Client: The target is a CDI immunity protein domain-containing protein from Gammaproteobacteria: MRDEFNELGEPKNPEWVIKHCIYRIRTSRYFLAHVEHLIKEGEASGELDWSIHKWDESVGEDYEVEPYEGFMAYVGPGEHGFGFGDDKEFEAYCSETELNDYLLEAMEWYCKKNPEQVDEVEKLKLMLSPLSH

The starting nanobody is: DVQLVESGGGVVQPGGSLRLSCVASGYSVSYLNMGWYRQAPGKEREKVAHIRTDGSTKYADSAKGRFTISRDESKNTVYLQMNSLRPEDTAAYYCRAANKDRHIGYWGQGTLVTVSS

Computed backbone of the complex, before any changes:
Amino acid sequence: MRDEFNELGEPKNPEWVIKHCIYRIRTSRYFLAHVEHLIKEGEASGELDWSIHKWDESVGEDYEVEPYEGFMAYVGPGEHGFGFGDDKEFEAYCSETELNDYLLEAMEWYCKKNPEQVDEVEKLKLMLSPLSH
Amino acid sequence: DVQLVESGGGVVQPGGSLRLSCVASGYSVSYLNMGWYRQAPGKEREKVAHIRTDGSTKYADSAKGRFTISRDESKNTVYLQMNSLRPEDTAAYYCRAANKDRHIGYWGQGTLVTVSS
Repeated sequence: MRDEFNELGEPKNPEWVIKHCIYRIRTSRYFLAHVEHLIKEGEASGELDWSIHKWDESVGEDYEVEPYEGFMAYVGPGEHGFGFGDDKEFEAYCSETELNDYLLEAMEWYCKKNPEQVDEVEKLKLMLSPLSH
Repeated sequence: DVQLVESGGGVVQPGGSLRLSCVASGYSVSYLNMGWYRQAPGKEREKVAHIRTDGSTKYADSAKGRFTISRDESKNTVYLQMNSLRPEDTAAYYCRAANKDRHIGYWGQGTLVTVSS
């Protein structure tokens, strides 16, 4: 785990779980696809058992989870980097506004690393506006 | 790394039938909650049917009595049998897999169904 996640303490801090999922998106070679899917479809997930899902009835049925407001972030057993053993998993919840703030930060970071992608990133930023979503 | 490939879409007259197939690779369908979604142009994606790991099924009201979801574990495949098709069933159909224990989901690329008179 990176030092910034250790500074947030144990995964029972909801912010840690959400930031961990954002970190997985940031380090993926499929960054733009993950961000676009999360904005358009309300979901992103990947290998090593991490996910973010916007609530809807299908999510509740498909994953057999209880209703929640906004988004659920998930980090599966053995994937969180704490010394709790492989049987610990963590969930946290955030609002759409909170998630959008994290995504904006991630997209700003991505643009600095990939200046040739600025037009694509700006299109994604516009999709976070209240107009279409 | 799970991949889902749909097939069986096409053009059919109203009242006709089609069987969609979703072949999974990289994981056994016996451990996944599987489903079919569809999206017509200009509309939101909607669930059509699902089959859970315990074999239980559920259908959207628009599909009940006409569509049947089933699973063939030996071929690692999930089917959607669509009977008595209507123009309103015209859409792209997507296979969905969800691992409820790991909270990981997968989508296929879709197969087009057109019901036209």

How does it sit?

Consultant: All structures and outcomes here come from computation, not experiment. Numbering is sequential along each chain, with no antibody scheme.

The binder's CDR1, CDR2 and framework face an acidic stretch of the target, where helical Glu61 and Asp62 lead through Tyr63 to Glu64 in a loop. CDR3 covers target Tyr63 and reaches strand residues Glu43, Ser51, Met72 and Tyr74. Each variant modifies the best design so far, and its changes carry forward only if it improves on that design.

Client: What about R96V? Binder Arg96, in CDR3, forms salt bridges with target Glu43 and Asp62 and a hydrogen bond to Tyr63.

Consultant: It is expected to be a much weaker binder, with no reliable pose. Valine is short and uncharged, so it probably cannot replace arginine's link between the two acids.

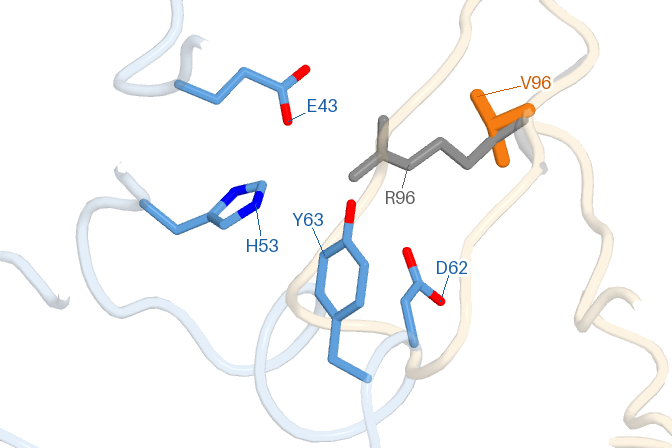
R96V is overlaid on the earlier pose, old side chain gray and new orange, with target Glu43, Asp62 and Tyr63 in blue. In every panel, a dashed line is a polar contact in that particular model; the description keeps to bonds found in a majority of the models.

Client: And N33R+H103M? In CDR1, Asn33 hydrogen-bonds to target Glu64 and the Asp62 backbone. In CDR3, His103 rests against target Met72 and Tyr74, its backbone bonding to Ser51.

Consultant: That is a large predicted loss, leaving no trustworthy pose. Arginine may be too long for asparagine's hydrogen bonds, or methionine may fit worse than a ring; the pair cannot tell us which.

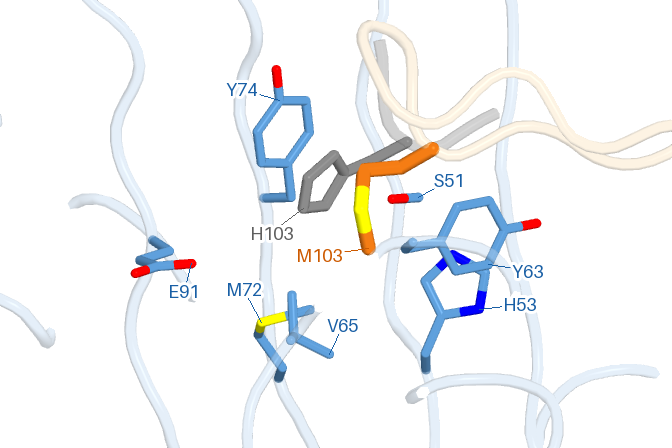
H103M is shown with target Ser51, Met72 and Tyr74.

Client: How does K100W+G105N fare? In CDR3, Lys100 lies along target Tyr63 and Glu64, and the Gly105 backbone hydrogen-bonds to Tyr63.

Consultant: It is predicted to be strongly deleterious, and the binder cannot be placed confidently. Both changes add bulk near target Tyr63, so either might crowd it.

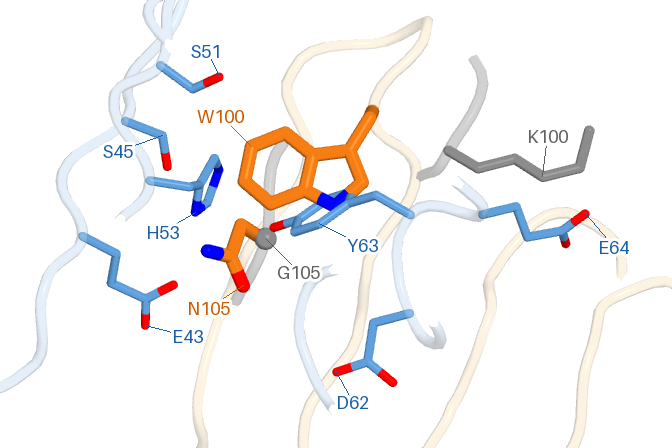
K100W+G105N is overlaid on the earlier pose near target Tyr63 and Glu64.

Client: What about R52Y+H103Y? Arg52, in CDR2, hydrogen-bonds to the target's Glu61 backbone and touches Glu64, while binder His103 meets target Met72 and Tyr74.

Consultant: This is a better predicted binder and becomes the best design so far. Binder Tyr52 rests on target Glu61 and Glu64. Binder Tyr103 keeps histidine's contacts, adding packing against target Tyr63 and Val65 and a backbone hydrogen bond to His53.

Binder Asn33 and His50 gain hydrogen bonds to the target's Glu61 backbone, though binder Tyr37 loses its bond to target Asp62. Broader aromatic packing plausibly helps, but neither change can be credited alone.

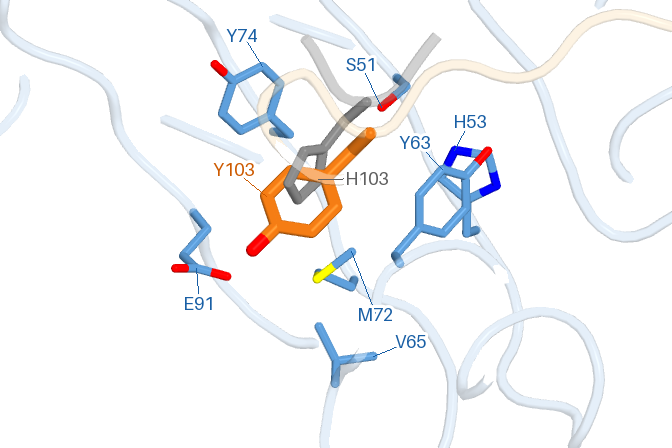
H103Y is shown with target His53, Tyr63, Val65, Met72 and Tyr74.

Client: And A98F+K100F? Ala98, in CDR3, sits against target Asp62 and Tyr63, and binder Lys100 against target Tyr63 and Glu64.

Consultant: The predicted loss is large, and no dependable pose emerges. A ring may not fit in alanine's space, and removing lysine takes a positive charge away from an acidic surface.

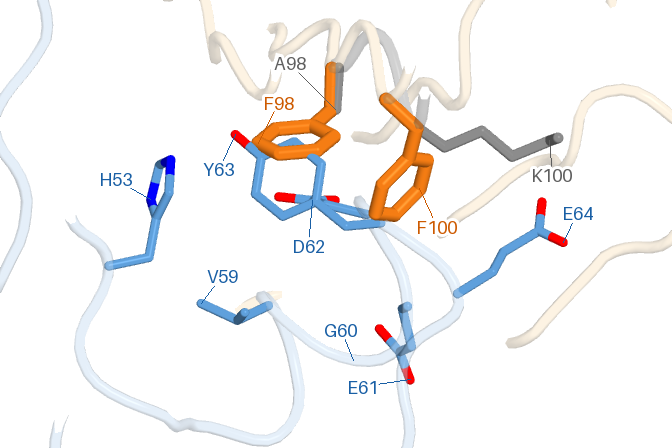
A98F+K100F is overlaid on the earlier pose near target Asp62, Tyr63 and Glu64.

Client: What does N33H do? Binder Asn33 now hydrogen-bonds to target Glu64 and the backbones of Glu61 and Asp62.

Consultant: It gives a far poorer predicted binder, without a convincing pose. Histidine can also hydrogen-bond, so this single change suggests that the small amide's size and geometry matter.

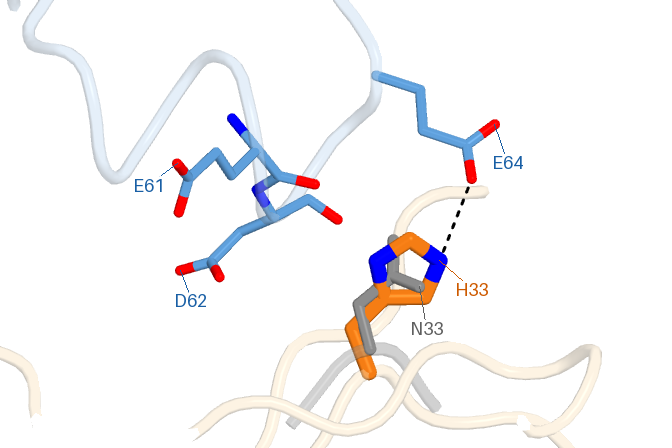
N33H is shown with target Glu61, Asp62 and Glu64.

Client: And N99D? Asn99, in CDR3, only grazes target Tyr63.

Consultant: It is predicted to be neutral, so asparagine stays. Aspartate is just as peripheral, which probably explains the tolerance, although binder Lys58 loses a salt bridge to target Glu57.

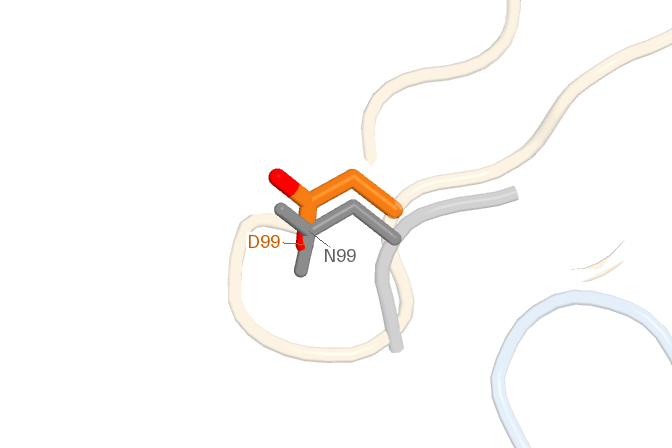
N99D is shown with no target residue near enough to draw.

Client: How about K100R, where the binder's lysine lies along target Tyr63 and Glu64?

Consultant: Predicted binding is essentially unchanged, and lysine stays. Arginine keeps that packing and adds a salt bridge to target Glu64, while binder Arg102 loses packing against target Asp49. Either long, positive side chain seems to suit the position.

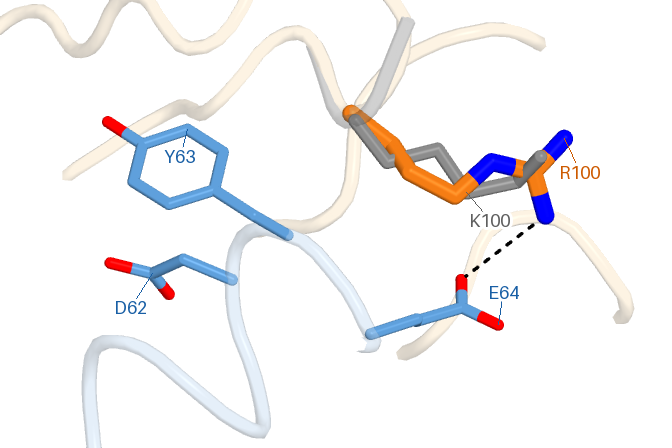
K100R is shown with target Asp62, Tyr63 and Glu64.

Client: What about Y52R+A98H? Binder Tyr52 covers target Glu61 and Glu64, and binder Ala98 meets target Asp62 and Tyr63.

Consultant: The variant is expected to be a weaker binder. Arginine recovers its hydrogen bond to the target's Glu61 backbone, and histidine makes one to Asp62. Yet binder Asn33 and His50 lose their bonds to that Glu61 backbone, so either change may seat the binder less favorably.

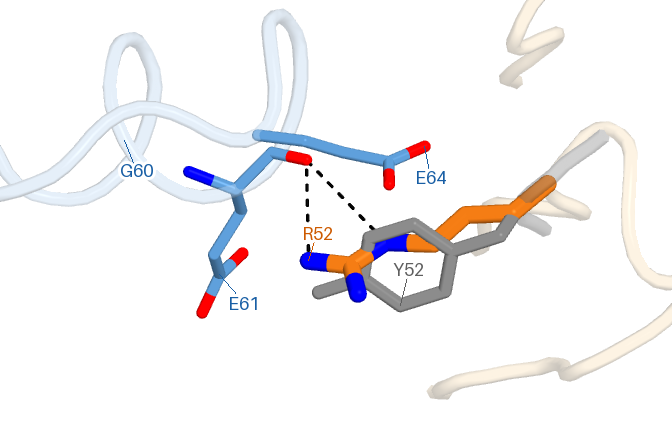
Y52R is shown with target Gly60, Glu61 and Glu64.

Client: And A98V alone, at that same contact with target Asp62 and Tyr63?

Consultant: That is predicted to be deleterious. Valine touches the same residues, and binder Tyr37 regains its bond to target Asp62, but binder Asn33 and His50 again release the target's Glu61 backbone. Even modest bulk here appears to shift the binder on the helix.

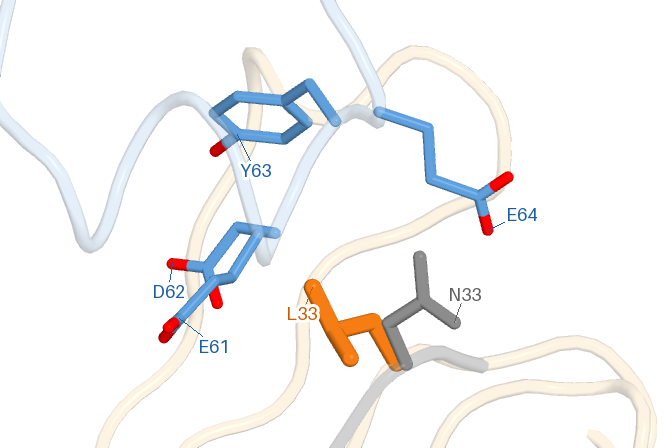
N33L is overlaid on the earlier pose near target Glu61, Asp62 and Glu64.

Client: That takes A98V out of turn, since N33L+D54N comes just before it, on the same design. Binder Asn33 bonds to target Glu61, Asp62 and Glu64, while Asp54 in CDR2 has no lasting contact. How do the two variants compare?

Consultant: N33L+D54N is a large predicted loss, with no reliable pose. Leucine cannot make asparagine's side-chain hydrogen bonds, the likelier cause, though D54N is not tested separately. A98V follows with a smaller predicted loss, and neither variant is kept.

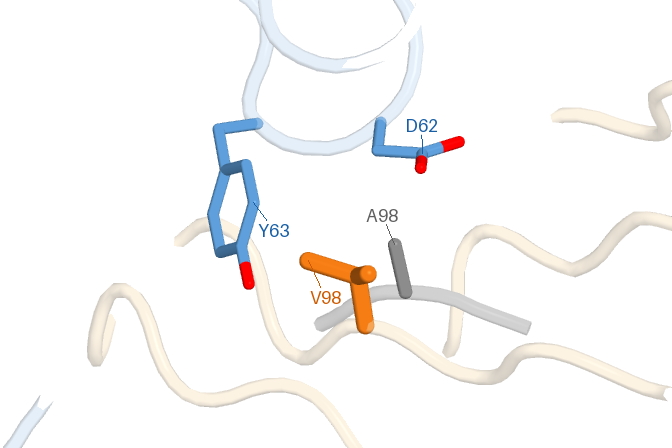
A98V is shown with target Asp62 and Tyr63.

Client: What does I104F do? Ile104, in CDR3, only brushes target Ser45 and Tyr63.

Consultant: It is a predicted gain and carries forward. Phenylalanine lies against target Ser45, Glu47 and Leu48. Binder Arg102 trades its salt bridge with target Asp49 for hydrogen bonds to Tyr74 and the Leu48 backbone. The ring probably covers a surface that isoleucine hardly reaches.

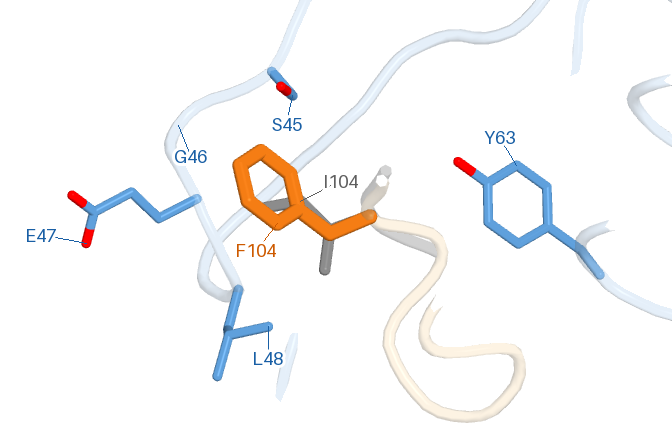
I104F is shown with target Ser45, Glu47 and Leu48.

Client: And K58E+Y103H? Lys58, in CDR2, forms salt bridges with target Glu57 and Glu61. Binder Tyr103 contacts target Tyr63, Val65, Met72 and Tyr74, and now hydrogen-bonds to Glu91.

Consultant: A much weaker binder is expected, and its placement is uncertain. Glutamate probably repels the helix's acids, while histidine may give up some of tyrosine's reach. Their shares cannot be separated.

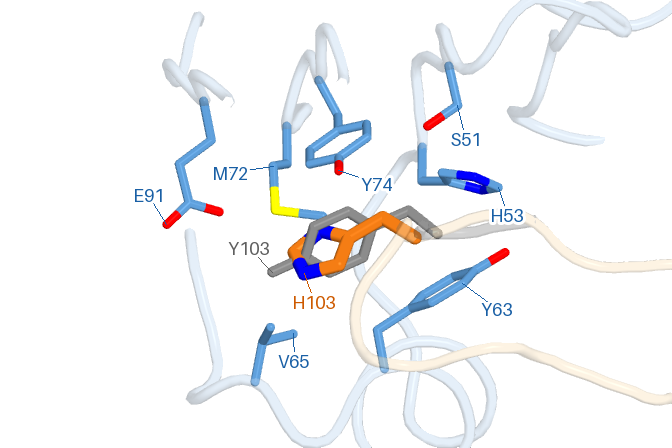
Y103H is shown with target Val65, Met72, Tyr74 and Glu91.

Client: How about K100N+F104Y? Binder Lys100 touches target Tyr63 and Glu64, and binder Phe104 touches target Ser45, Glu47 and Leu48.

Consultant: The pair is predicted to be strongly deleterious, with no credible pose. Asparagine lacks lysine's length and charge, and tyrosine's hydroxyl may be hard to accommodate. Either could be responsible.

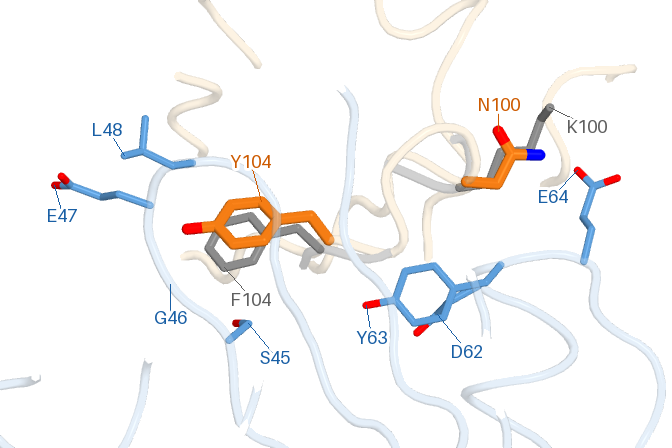
K100N+F104Y is shown with target Ser45, Leu48, Tyr63 and Glu64.

Client: What about N99L+G105A? Binder Asn99 grazes target Leu48 and Tyr63, and the binder's Gly105 backbone hydrogen-bonds to that tyrosine.

Consultant: This is predicted to be beneficial, and both changes join the best design so far. Both new residues make only glancing contact. Binder Lys100 gains a salt bridge to target Glu64, while target Tyr63 loses its hydrogen bonds with binder positions 96 and 105. These contacts do not clearly explain the gain.

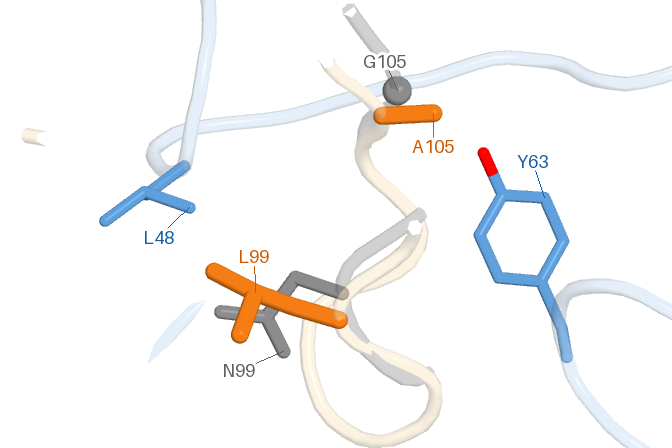
N99L+G105A is shown with target Leu48 and Tyr63.

Client: And F104M, replacing the binder's ring against target Ser45, Glu47 and Leu48?

Consultant: It is a far poorer predicted binder. Methionine keeps only target Ser45, and binder Arg102 loses its hold on target Leu48 and Tyr74. Binder Asp1 also approaches the like-charged target Glu47. A flexible chain apparently cannot support this region as the flat ring does.

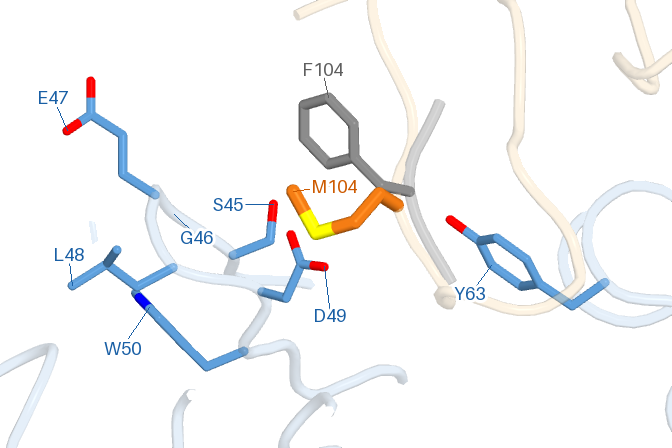
F104M is shown with target Ser45, Glu47 and Leu48.

Client: How does Y52H+F104N fare? Binder Tyr52 rests on target Glu61 and Glu64, and binder Phe104 on target Ser45, Glu47 and Leu48.

Consultant: It brings a large predicted loss. Histidine hydrogen-bonds to target Glu64 and asparagine to Ser45, but both pack less widely, and binder Asn33 and His50 lose their bonds to the target's Glu61 backbone. The new polar contacts seemingly cannot repay those losses.

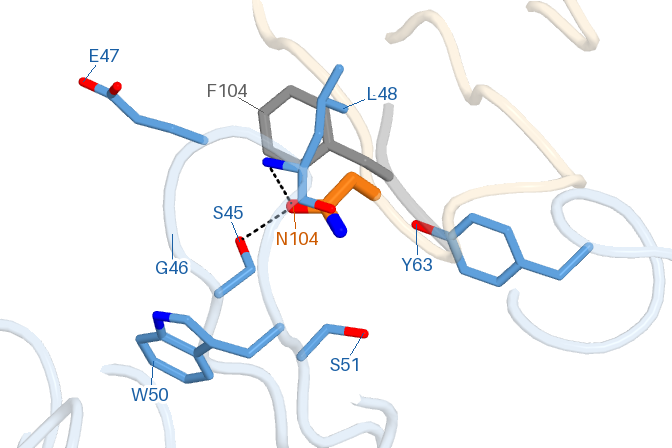
F104N is shown with target Ser45, Glu47 and Leu48.

Client: Which design is best overall?

Consultant: The one carrying R52Y+N99L+H103Y+I104F+G105A, which has a confidently modelled interface and is expected to be a much stronger binder than the start: DVQLVESGGGVVQPGGSLRLSCVASGYSVSYLNMGWYRQAPGKEREKVAHIYTDGSTKYADSAKGRFTISRDESKNTVYLQMNSLRPEDTAAYYCRAALKDRYFAYWGQGTLVTVSS

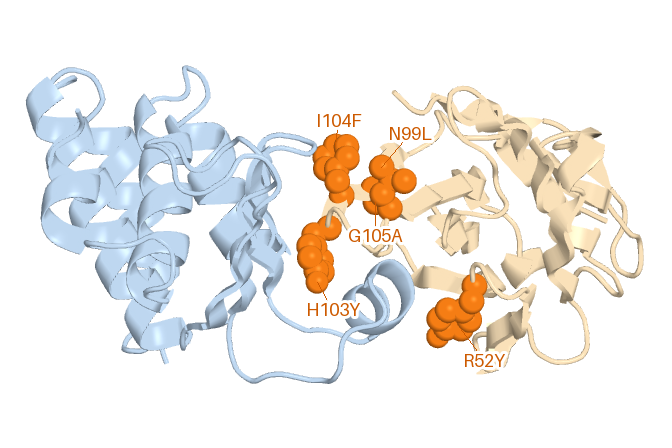
The final complex shows the target in pale blue and the binder in pale orange, with changed side chains as orange spheres.

Client: So what does this target want from a binder?

Consultant: The predictions favor positive charge around the target's acidic stretch from Glu57 to Glu64, supplied by binder Lys47, Lys58, Arg96 and lysine or arginine at 100. Close against that stretch, they favor compact binder residues: Asn33 for hydrogen bonding and Ala98 for fit.

They also favor aromatic packing, with binder Phe104 against target Ser45, Glu47 and Leu48, and binder Tyr52 and Tyr103, whose benefit is seen only jointly. Binder Leu99 and Ala105 likewise help as a pair, for unclear reasons.

They argue against replacing Asn33, enlarging Ala98, removing or reversing those positive charges, or making position 104 flexible or polar. An extra hydrogen bond or salt bridge does not by itself ensure a predicted gain.